User: The target is the putative Se/S carrier protein-like domain-containing protein from Thermincola.

Target sequence: MLQDIFNLTEFCVITFPNTQSALQAEKILTEEGAEFVLIPTPREISASCGLAVKCSRSNSERYLQILKAKRVPCGDTHYFNRPPRR

Starting antibody Fv: VH: QVHLVQSGSELKKPGASVKVSCKASGYTFTIVNYKWVRQAPGQGLEWMGWIRVSSGETAYAQGFTGRFVFSLDTSVDTAFLEISSLKTEDTGIYYCATMKVYKFFGLVRTTGGLDVWGRGTLVTVSS VL: QSVLTQPPSASGTPGQSVNISCSGSSSNIGREDVYWYQQLPGTAPKLLIYRNNKRLSGVPDRFSGSKSDTSASLAISGLRSEDEADYYCATRVILLSKDLFGGGTKLTVL

Folding the sequences together gives this model.
């Protein structure tokens, strides 16, 4: 279940302008019962904050809507389709 | 294992007040909110609202915005529901519930649903 | 009147299968996850199915959930007498910080 988030082949990464916003997002998404993991921002992504939210692609719009409704500043959302690792 | 222990049954007259408690104990996860659910005799489940542990922020469903007050005492891990100016239509079982939240290595594990429930508190309002 | 509509009753015989429907709208089931709760007589509800189709630990695999468009369904195969209970679908409208319960379905095992 939760290990599946680390292994997703189709996922999104939500970035943030700073660490405070990333931690605020983690708190809000947790309180709303979201399924995600807080990760170091992937090196492929140029962002000012080293923390990002990884979640399934199917959840990305819902989670962005939660964060917008709670006035959490968000950066860009990046979509990935990676082959199964290893 | 989590137990939400609710206070005992209450028999009240119309116009009185009642305060139902919900004490959390024995848990190894984070509690982020408490939700309250009413069930009138022979009826279905009716969501009343929630209170957030971190801030005390509350939300009430329509129909529960007046005489119903949620509160917390975090020093004893207890949530409260207070109902003022009781009416006979307030008769029912009042449940507290929460979701389990586990955090480790940046990962947040939760079902998003109410996977822990108190046993309920029967409130009877009768003249 | 519940926003999530369930049939008020359902029945089956031991060993048979039953589906319990839950009808909503694009503003709830159409965009939010569905949860199913079981309430055995005289007890508090308990969570069976979360996030549309995932079973909580300890729930038998004869219980399954599904969702299509604005409707959801709880399927129970291999009915047993202990399945006689009330079943509620539920969802959240996250933008409104609001939870919704269906009206409940009383399942009788004949």
């Amino acid at each position: 279940m939760l290990q599946d988030i680390f292994n997703l082949t189709e996922f999104c990464v939500i970035t943030f302008p700073n660490t405070q916003s990333a931690l605020q997002a983690e708190k809000i998404l947790t309180e709303e019962g979201a399924e995600f993991v807080l990760i170091p921002t992937p090196r492929e992504i140029s962002a000012s904050c080293g923390l990002a939210v990884k979640c399934s692609r199917s959840n990305s719009e819902r989670y962005l809507q939660i964060l917008k409704a709670k006035r959490v500043p968000c950066g860009d959302t990046h979509y990935f389709n990676r082959p199964p690792r290893r | 294992q989590v137990h939400l222990v609710q206070s005992g049954s209450e028999l009240k007259k119309p116009g009185a007040s009642v305060k139902v408690s919900c004490k959390a104990s024995g848990y190894t996860f984070t509690i982020v909110n408490y939700k309250w659910v009413r069930q009138a005799p022979g009826q279905g489940l009716e969501w009343m609202g929630w209170i957030r542990v971190s801030s005390g922020e509350t939300a009430y469903a329509q129909g529960f915005t007046g005489r119903f007050v949620f509160s917390l005492d975090t020093s004893v891990d207890t949530a409260f529901l207070e109902i003022s100016s009781l009416k006979t239509e307030d008769t029912g079982i009042y449940y507290c519930a929460t979701m389990k939240v586990y955090k480790f290595f940046g990962l947040v594990r939760t079902t998003g649903g109410l996977d822990v429930w108190g046993r309920g508190t029967l409130v009877t309002v009768s003249s | 009147q519940s926003v999530l509509t369930q049939p008020p009753s359902a029945s089956g015989t031991p060993g048979q299968s039953v589906n319990i429907s839950c009808s909503g709208s694009s503003s709830n089931i159409g965009r939010e996850d569905v949860y199913w709760y079981q309430q055995l007589p005289g007890t508090a509800p308990k969570l069976l199915i979360y996030r549309n189709n995932k079973r909580l630990s300890g729930v038998p695999d004869r219980f399954s959930g599904s969702k299509s468009d604005t409707s959801a369904s709880l399927a129970i195969s291999g009915l047993r007498s202990e399945d006689e209970a009330d079943y509620y679908c539920a969802t959240r409208v996250i933008l409104l910080s609001k939870d919704l319960f269906g009206g409940g379905t009383k399942l009788t095992v004949l």

All structures and effects on binding here are a model's predictions, not measurements.

With each chain numbered sequentially, what does a first step of VH F105→I, VH L107→H and VL I94→G do?

Advisor: Computed binding goes down, so the starting design remains the reference. There, VH L107 rests against target F6 and V37, VL I94 meets target I66, and VH F105 has no consistent partner. Polar histidine and tiny glycine could weaken those hydrophobic contacts, but the variant cannot be placed reliably, and no single substitution can be blamed.

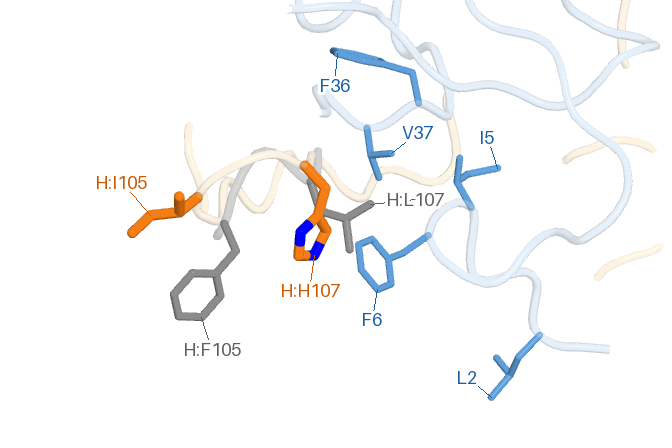
VH L107→H and F105→I, with old side chains in gray, new ones in orange, and target residues including L2, F6 and V37 in blue. Throughout, dashed lines are the polar contacts of just the one model drawn; the text follows the consensus of the predictions, so the two can differ.

User: What about VH N33→R, VH R52→K and VL R92→W?

Advisor: Predicted affinity is higher, and this becomes the reference. In CDR-H1, VH N33 only grazes target E31, whereas arginine hydrogen-bonds to that residue's backbone and forms a salt bridge with target E32. VH K52 keeps the bridge to target E31, loses the one to E32, and no longer sits close to the positive target K70. VL W92 gives up a salt bridge to target E32 but still hydrogen-bonds to it, and VH S54 loses its hydrogen bond to target E31. The two glutamates may be better served by this arrangement, though the credit belongs to the whole set.

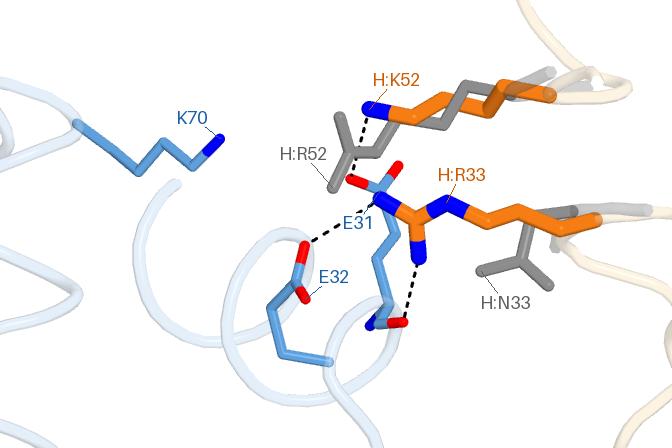
VH R52→K and N33→R beside target E31, E32 and K70.

User: How does VH K103→L fare?

Advisor: It lowers predicted affinity and is not kept. This CDR-H3 lysine forms a salt bridge with target E26, while leucine merely brushes target T30. The likely cost is a charge pair lost with almost no packing in return.

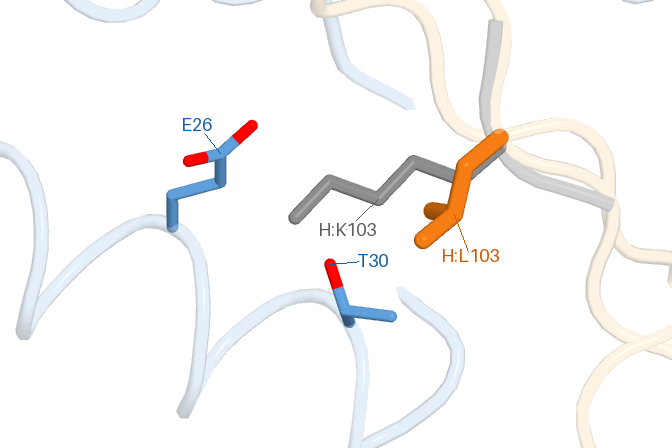
VH K103→L with target E26 and T30.

User: And VH G112→L, in the same loop?

Advisor: Computed binding goes down sharply, so glycine stays. VH G112 just reaches target G33, and with leucine there is no dependable model of the complex. A large side chain may not fit, or the loop may need glycine's backbone freedom, but the contacts cannot settle this.

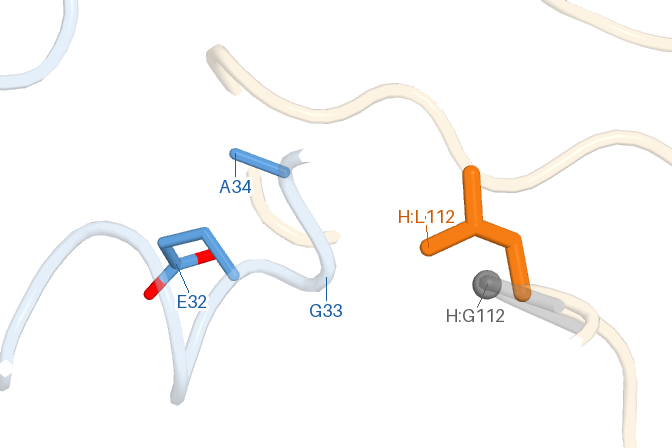
VH G112→L near target E32, G33 and A34.

User: What happens with VH S54→R?

Advisor: Predicted affinity is about the same, and the reference keeps serine. This CDR-H2 residue skims target K27 and E31, and arginine skims only K27. The added positive charge finds no salt bridge, despite the nearby glutamate. Elsewhere, VL W92 gains a hydrogen bond to the backbone of target E32 while VH K52 comes near the like-charged target K70, changes that may offset each other.

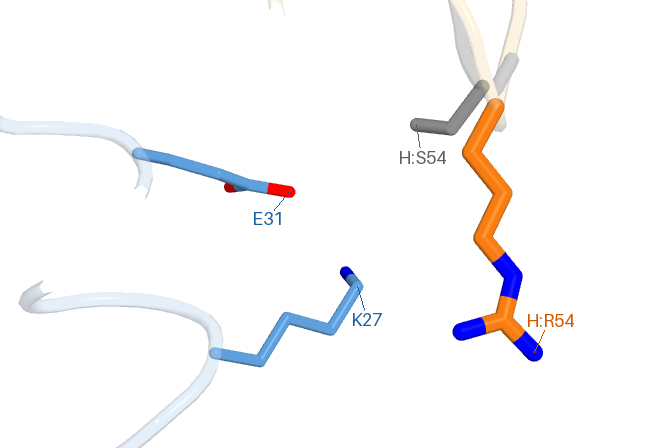
VH S54→R alongside target K27 and E31.

User: What does VL R51→Y do?

Advisor: Computed binding goes down, and arginine is retained. From CDR-L2, either side chain hydrogen-bonds to the backbone of target G33 and lies against target E35, but only arginine forms a salt bridge with E35. Losing that attraction apparently outweighs any relief from removing a positive charge near target R62.

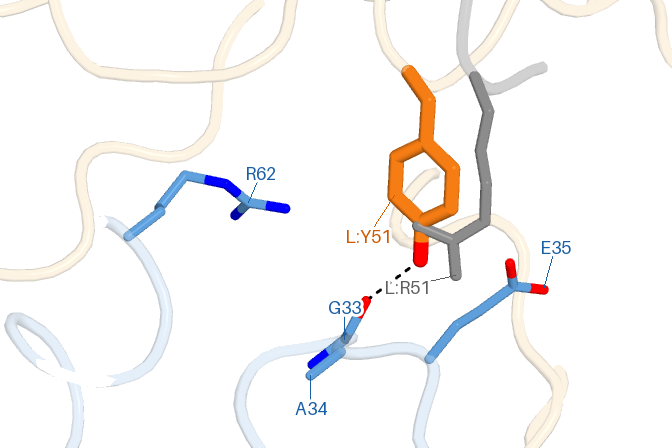
VL R51→Y with target G33, A34, E35 and R62.

User: Suppose a step combines VH R33→Y, VH V108→F and VL R51→K.

Advisor: Predicted affinity is much lower, so none is carried forward. In the reference, VH R33 engages target E31 and E32, VH V108 sits against target T30 and F36, and VL R51 reaches target G33 and E35. Tyrosine removes a charge, phenylalanine adds bulk, and lysine offers fewer hydrogen-bond donors. Any of these could matter, and the variant has no trustworthy structure to inspect.

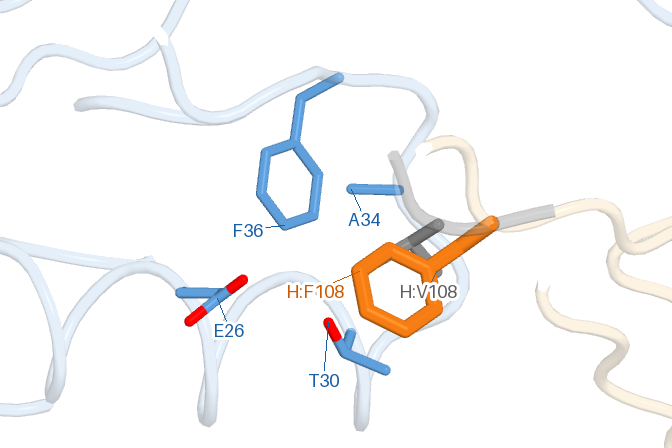
VH V108→F among target E26, T30, A34 and F36.

User: How about VL L95→I?

Advisor: Computed binding is essentially unchanged, and leucine stays. In CDR-L3 it lightly touches target Q65 and A69, while isoleucine touches only A69, just as lightly. With so little contact, moving the side chain's branch probably matters little.

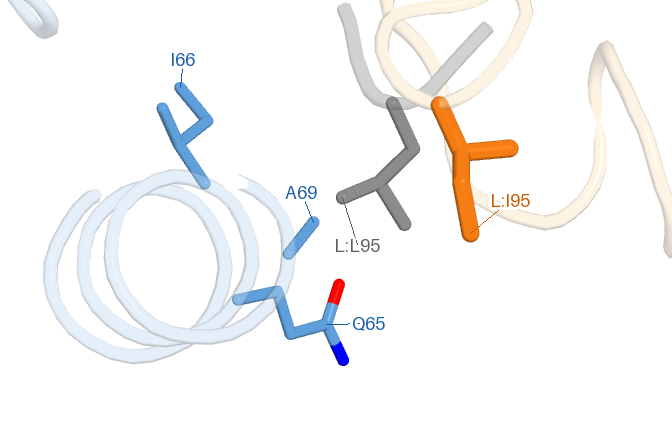
VL L95→I near target Q65, I66 and A69.

User: And VL E32→D, I94→F and L95→P together?

Advisor: Predicted affinity stays roughly level, leaving the reference as it is. VL F94 spreads across target E32, I66, A69 and K70, where isoleucine meets only I66. However, the shorter VL D32 loses the salt bridge to target R62, and VL P95 makes only glancing contact with target A69. Broader packing may balance the lost charge pair, but the effects are not separated.

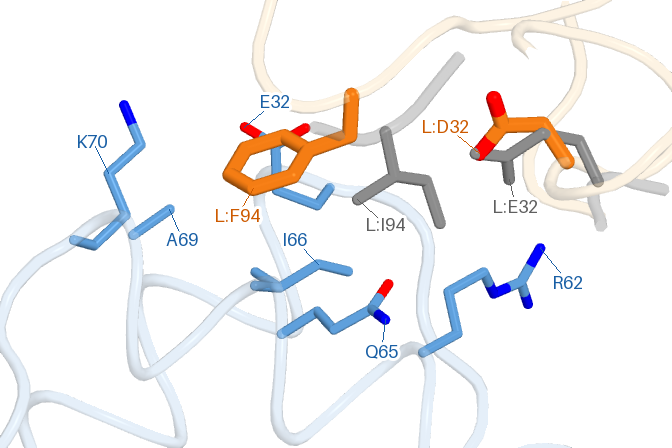
VL I94→F and E32→D with target E32, R62, I66, A69 and K70.

User: What comes of VH V108→L?

Advisor: Computed binding goes up, making this the new reference. Valine contacts target T30 and F36, while leucine keeps only T30. VH L107 also loses its packing with target F6 and V37, as does VH K52 with target E31. The gains are in CDR-L2, where VL R51 adds a hydrogen bond to the backbone of target A34, and VL K54 settles against target D4 in a salt bridge. Leucine's own contacts do not explain the result, but its longer side chain may shift the fit in favor of VL.

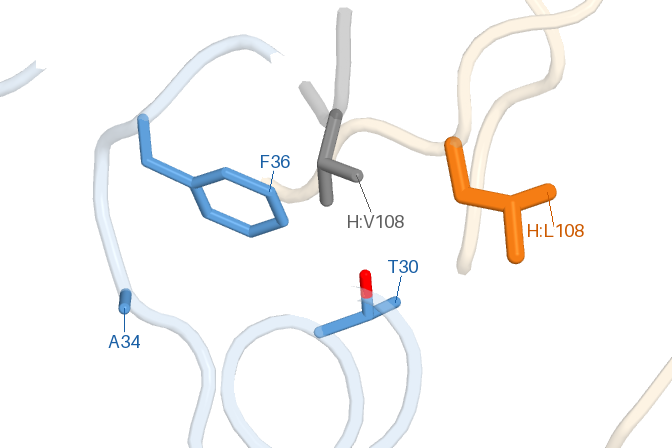
VH V108→L beside target T30, A34 and F36.

User: What about its neighbor, VH R109→S?

Advisor: Predicted affinity is higher, and serine joins the reference. Arginine lies against target L2 and V37 and hydrogen-bonds to the L2 backbone. Serine gives up that bond and V37, nestling against target M1 and L2, while the framework residue VL Y50 also gains contact with M1. A smaller side chain plausibly makes room for the target's N-terminal end.

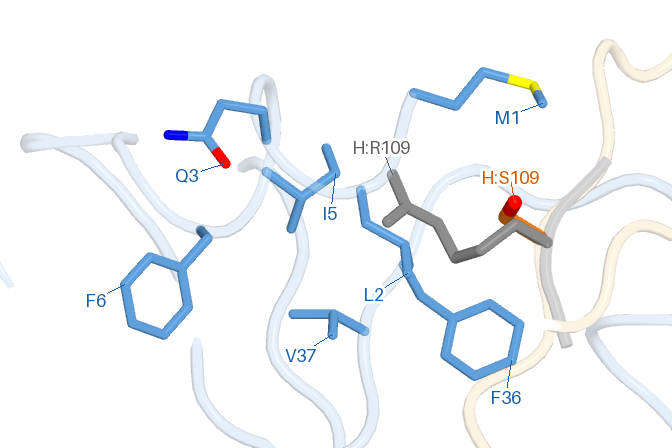
VH R109→S with target residues including M1, L2 and V37.

User: How does VH M99→L turn out?

Advisor: Computed binding goes down steeply, so methionine remains. It presses against target G33, which leucine scarcely reaches. VH T110 picks up contact with that glycine, but VH F104 loses target L2. Glycine leaves the target backbone exposed, and a long, flexible methionine may cover it in a way that branched leucine cannot.

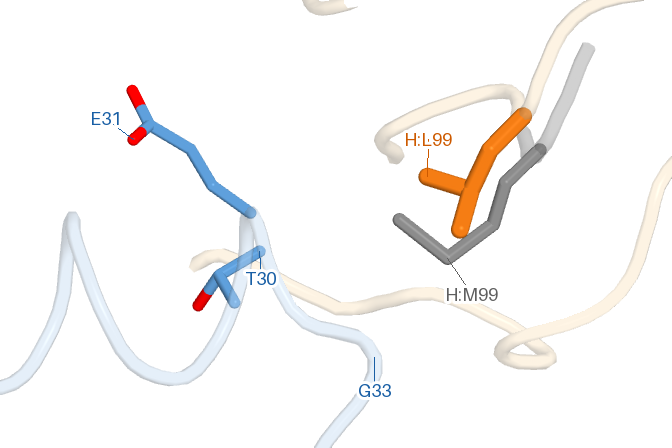
VH M99→L near target T30, E31 and G33.

User: What if VH V32→I, VH R33→Y and VL L95→E come together?

Advisor: Predicted affinity is far lower, and the reference stands. There, VH V32 touches target E31, VH R33 bonds to target E31 and E32, and VL L95 now rests on target Q65 and I66. The variant's position on the target is uncertain. Both steps containing VH R33→Y fare very poorly, which casts suspicion on losing its salt bridge, but neither isolates it. Extra bulk at VH 32 or a charge beside hydrophobic target I66 could also contribute.

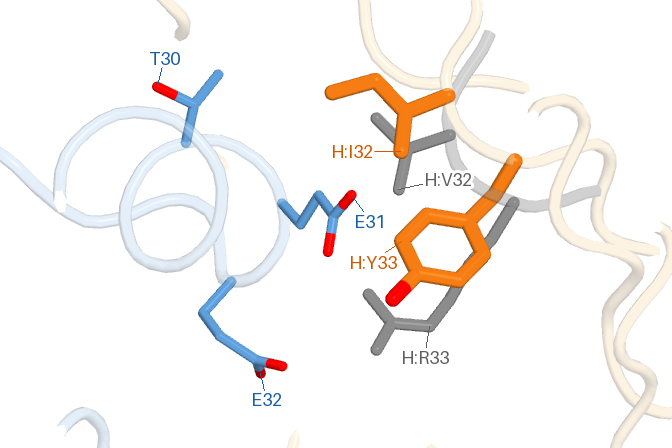
VH V32→I and R33→Y beside target T30, E31 and E32.

User: What does VH V101→I do?

Advisor: Computed binding hardly moves, and valine is kept. Both branched side chains sit against target T30, and the extra carbon finds no new partner.

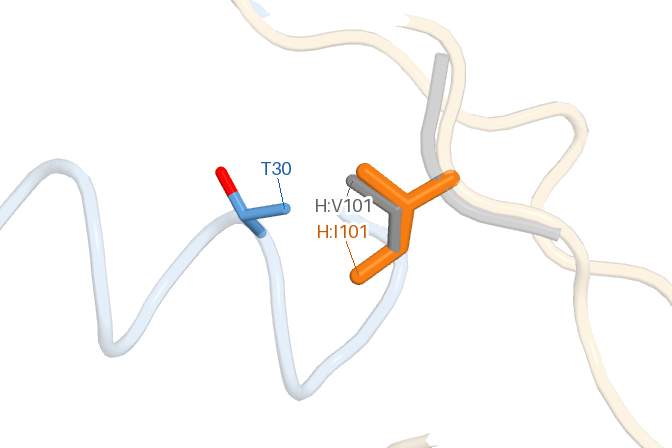
VH V101→I with target T30.

User: And VH Y102→F?

Advisor: There is no real change in predicted affinity, so tyrosine stays. Either ring lies against target M1, suggesting that the hydroxyl adds little.

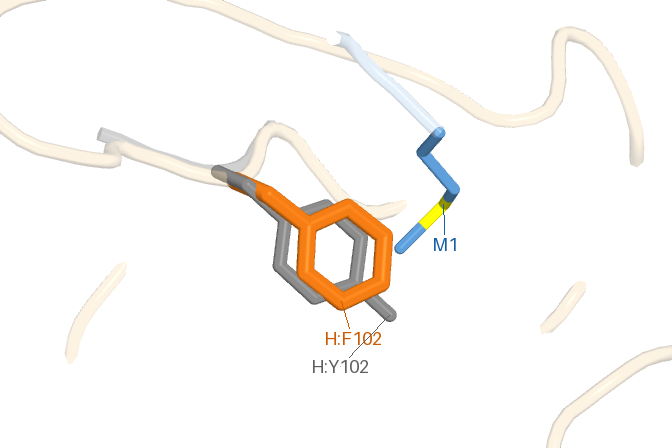
VH Y102→F with target M1.

User: Which design is best overall, and what does this target want from a binder?

Advisor: The best carries VH N33→R, R52→K, V108→L and R109→S, plus VL R92→W. Its predicted affinity is far higher than the starting design's, and its interface is confidently modelled.

Its sequence: VH: QVHLVQSGSELKKPGASVKVSCKASGYTFTIVRYKWVRQAPGQGLEWMGWIKVSSGETAYAQGFTGRFVFSLDTSVDTAFLEISSLKTEDTGIYYCATMKVYKFFGLLSTTGGLDVWGRGTLVTVSS VL: QSVLTQPPSASGTPGQSVNISCSGSSSNIGREDVYWYQQLPGTAPKLLIYRNNKRLSGVPDRFSGSKSDTSASLAISGLRSEDEADYYCATWVILLSKDLFGGGTKLTVL

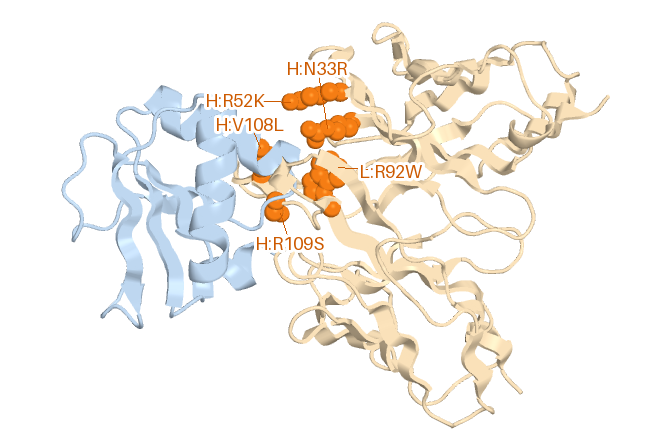
The whole final complex, with the target pale blue, the binder pale orange, and side chains that differ from the start as orange spheres.

The predictions favor positive side chains facing the target's acidic ones: VH R33 at target E32, VH K52 at target E31, and VL K54 at target D4 and E35. VL R51 and W92 add hydrogen bonds to the target backbone from E32 to A34, and acidic VL E32 pairs with target R62.

In CDR-H3 they favor methionine at VH 99 over target G33, leucine at VH 108 against target T30, and a small serine at VH 109 beside target M1 and L2, which VH Y102, F104 and L107 and VL Y50 surround with hydrophobic surface. Conservative substitutions at VH 101, VH 102 and VL 95 are tolerated, as is arginine at VH 54.

The predictions argue most strongly against leucine in place of VH M99 or G112, and also against the charge-removing VH K103→L and VL R51→Y. Tyrosine at VH 33 is suspect, though only from combined substitutions.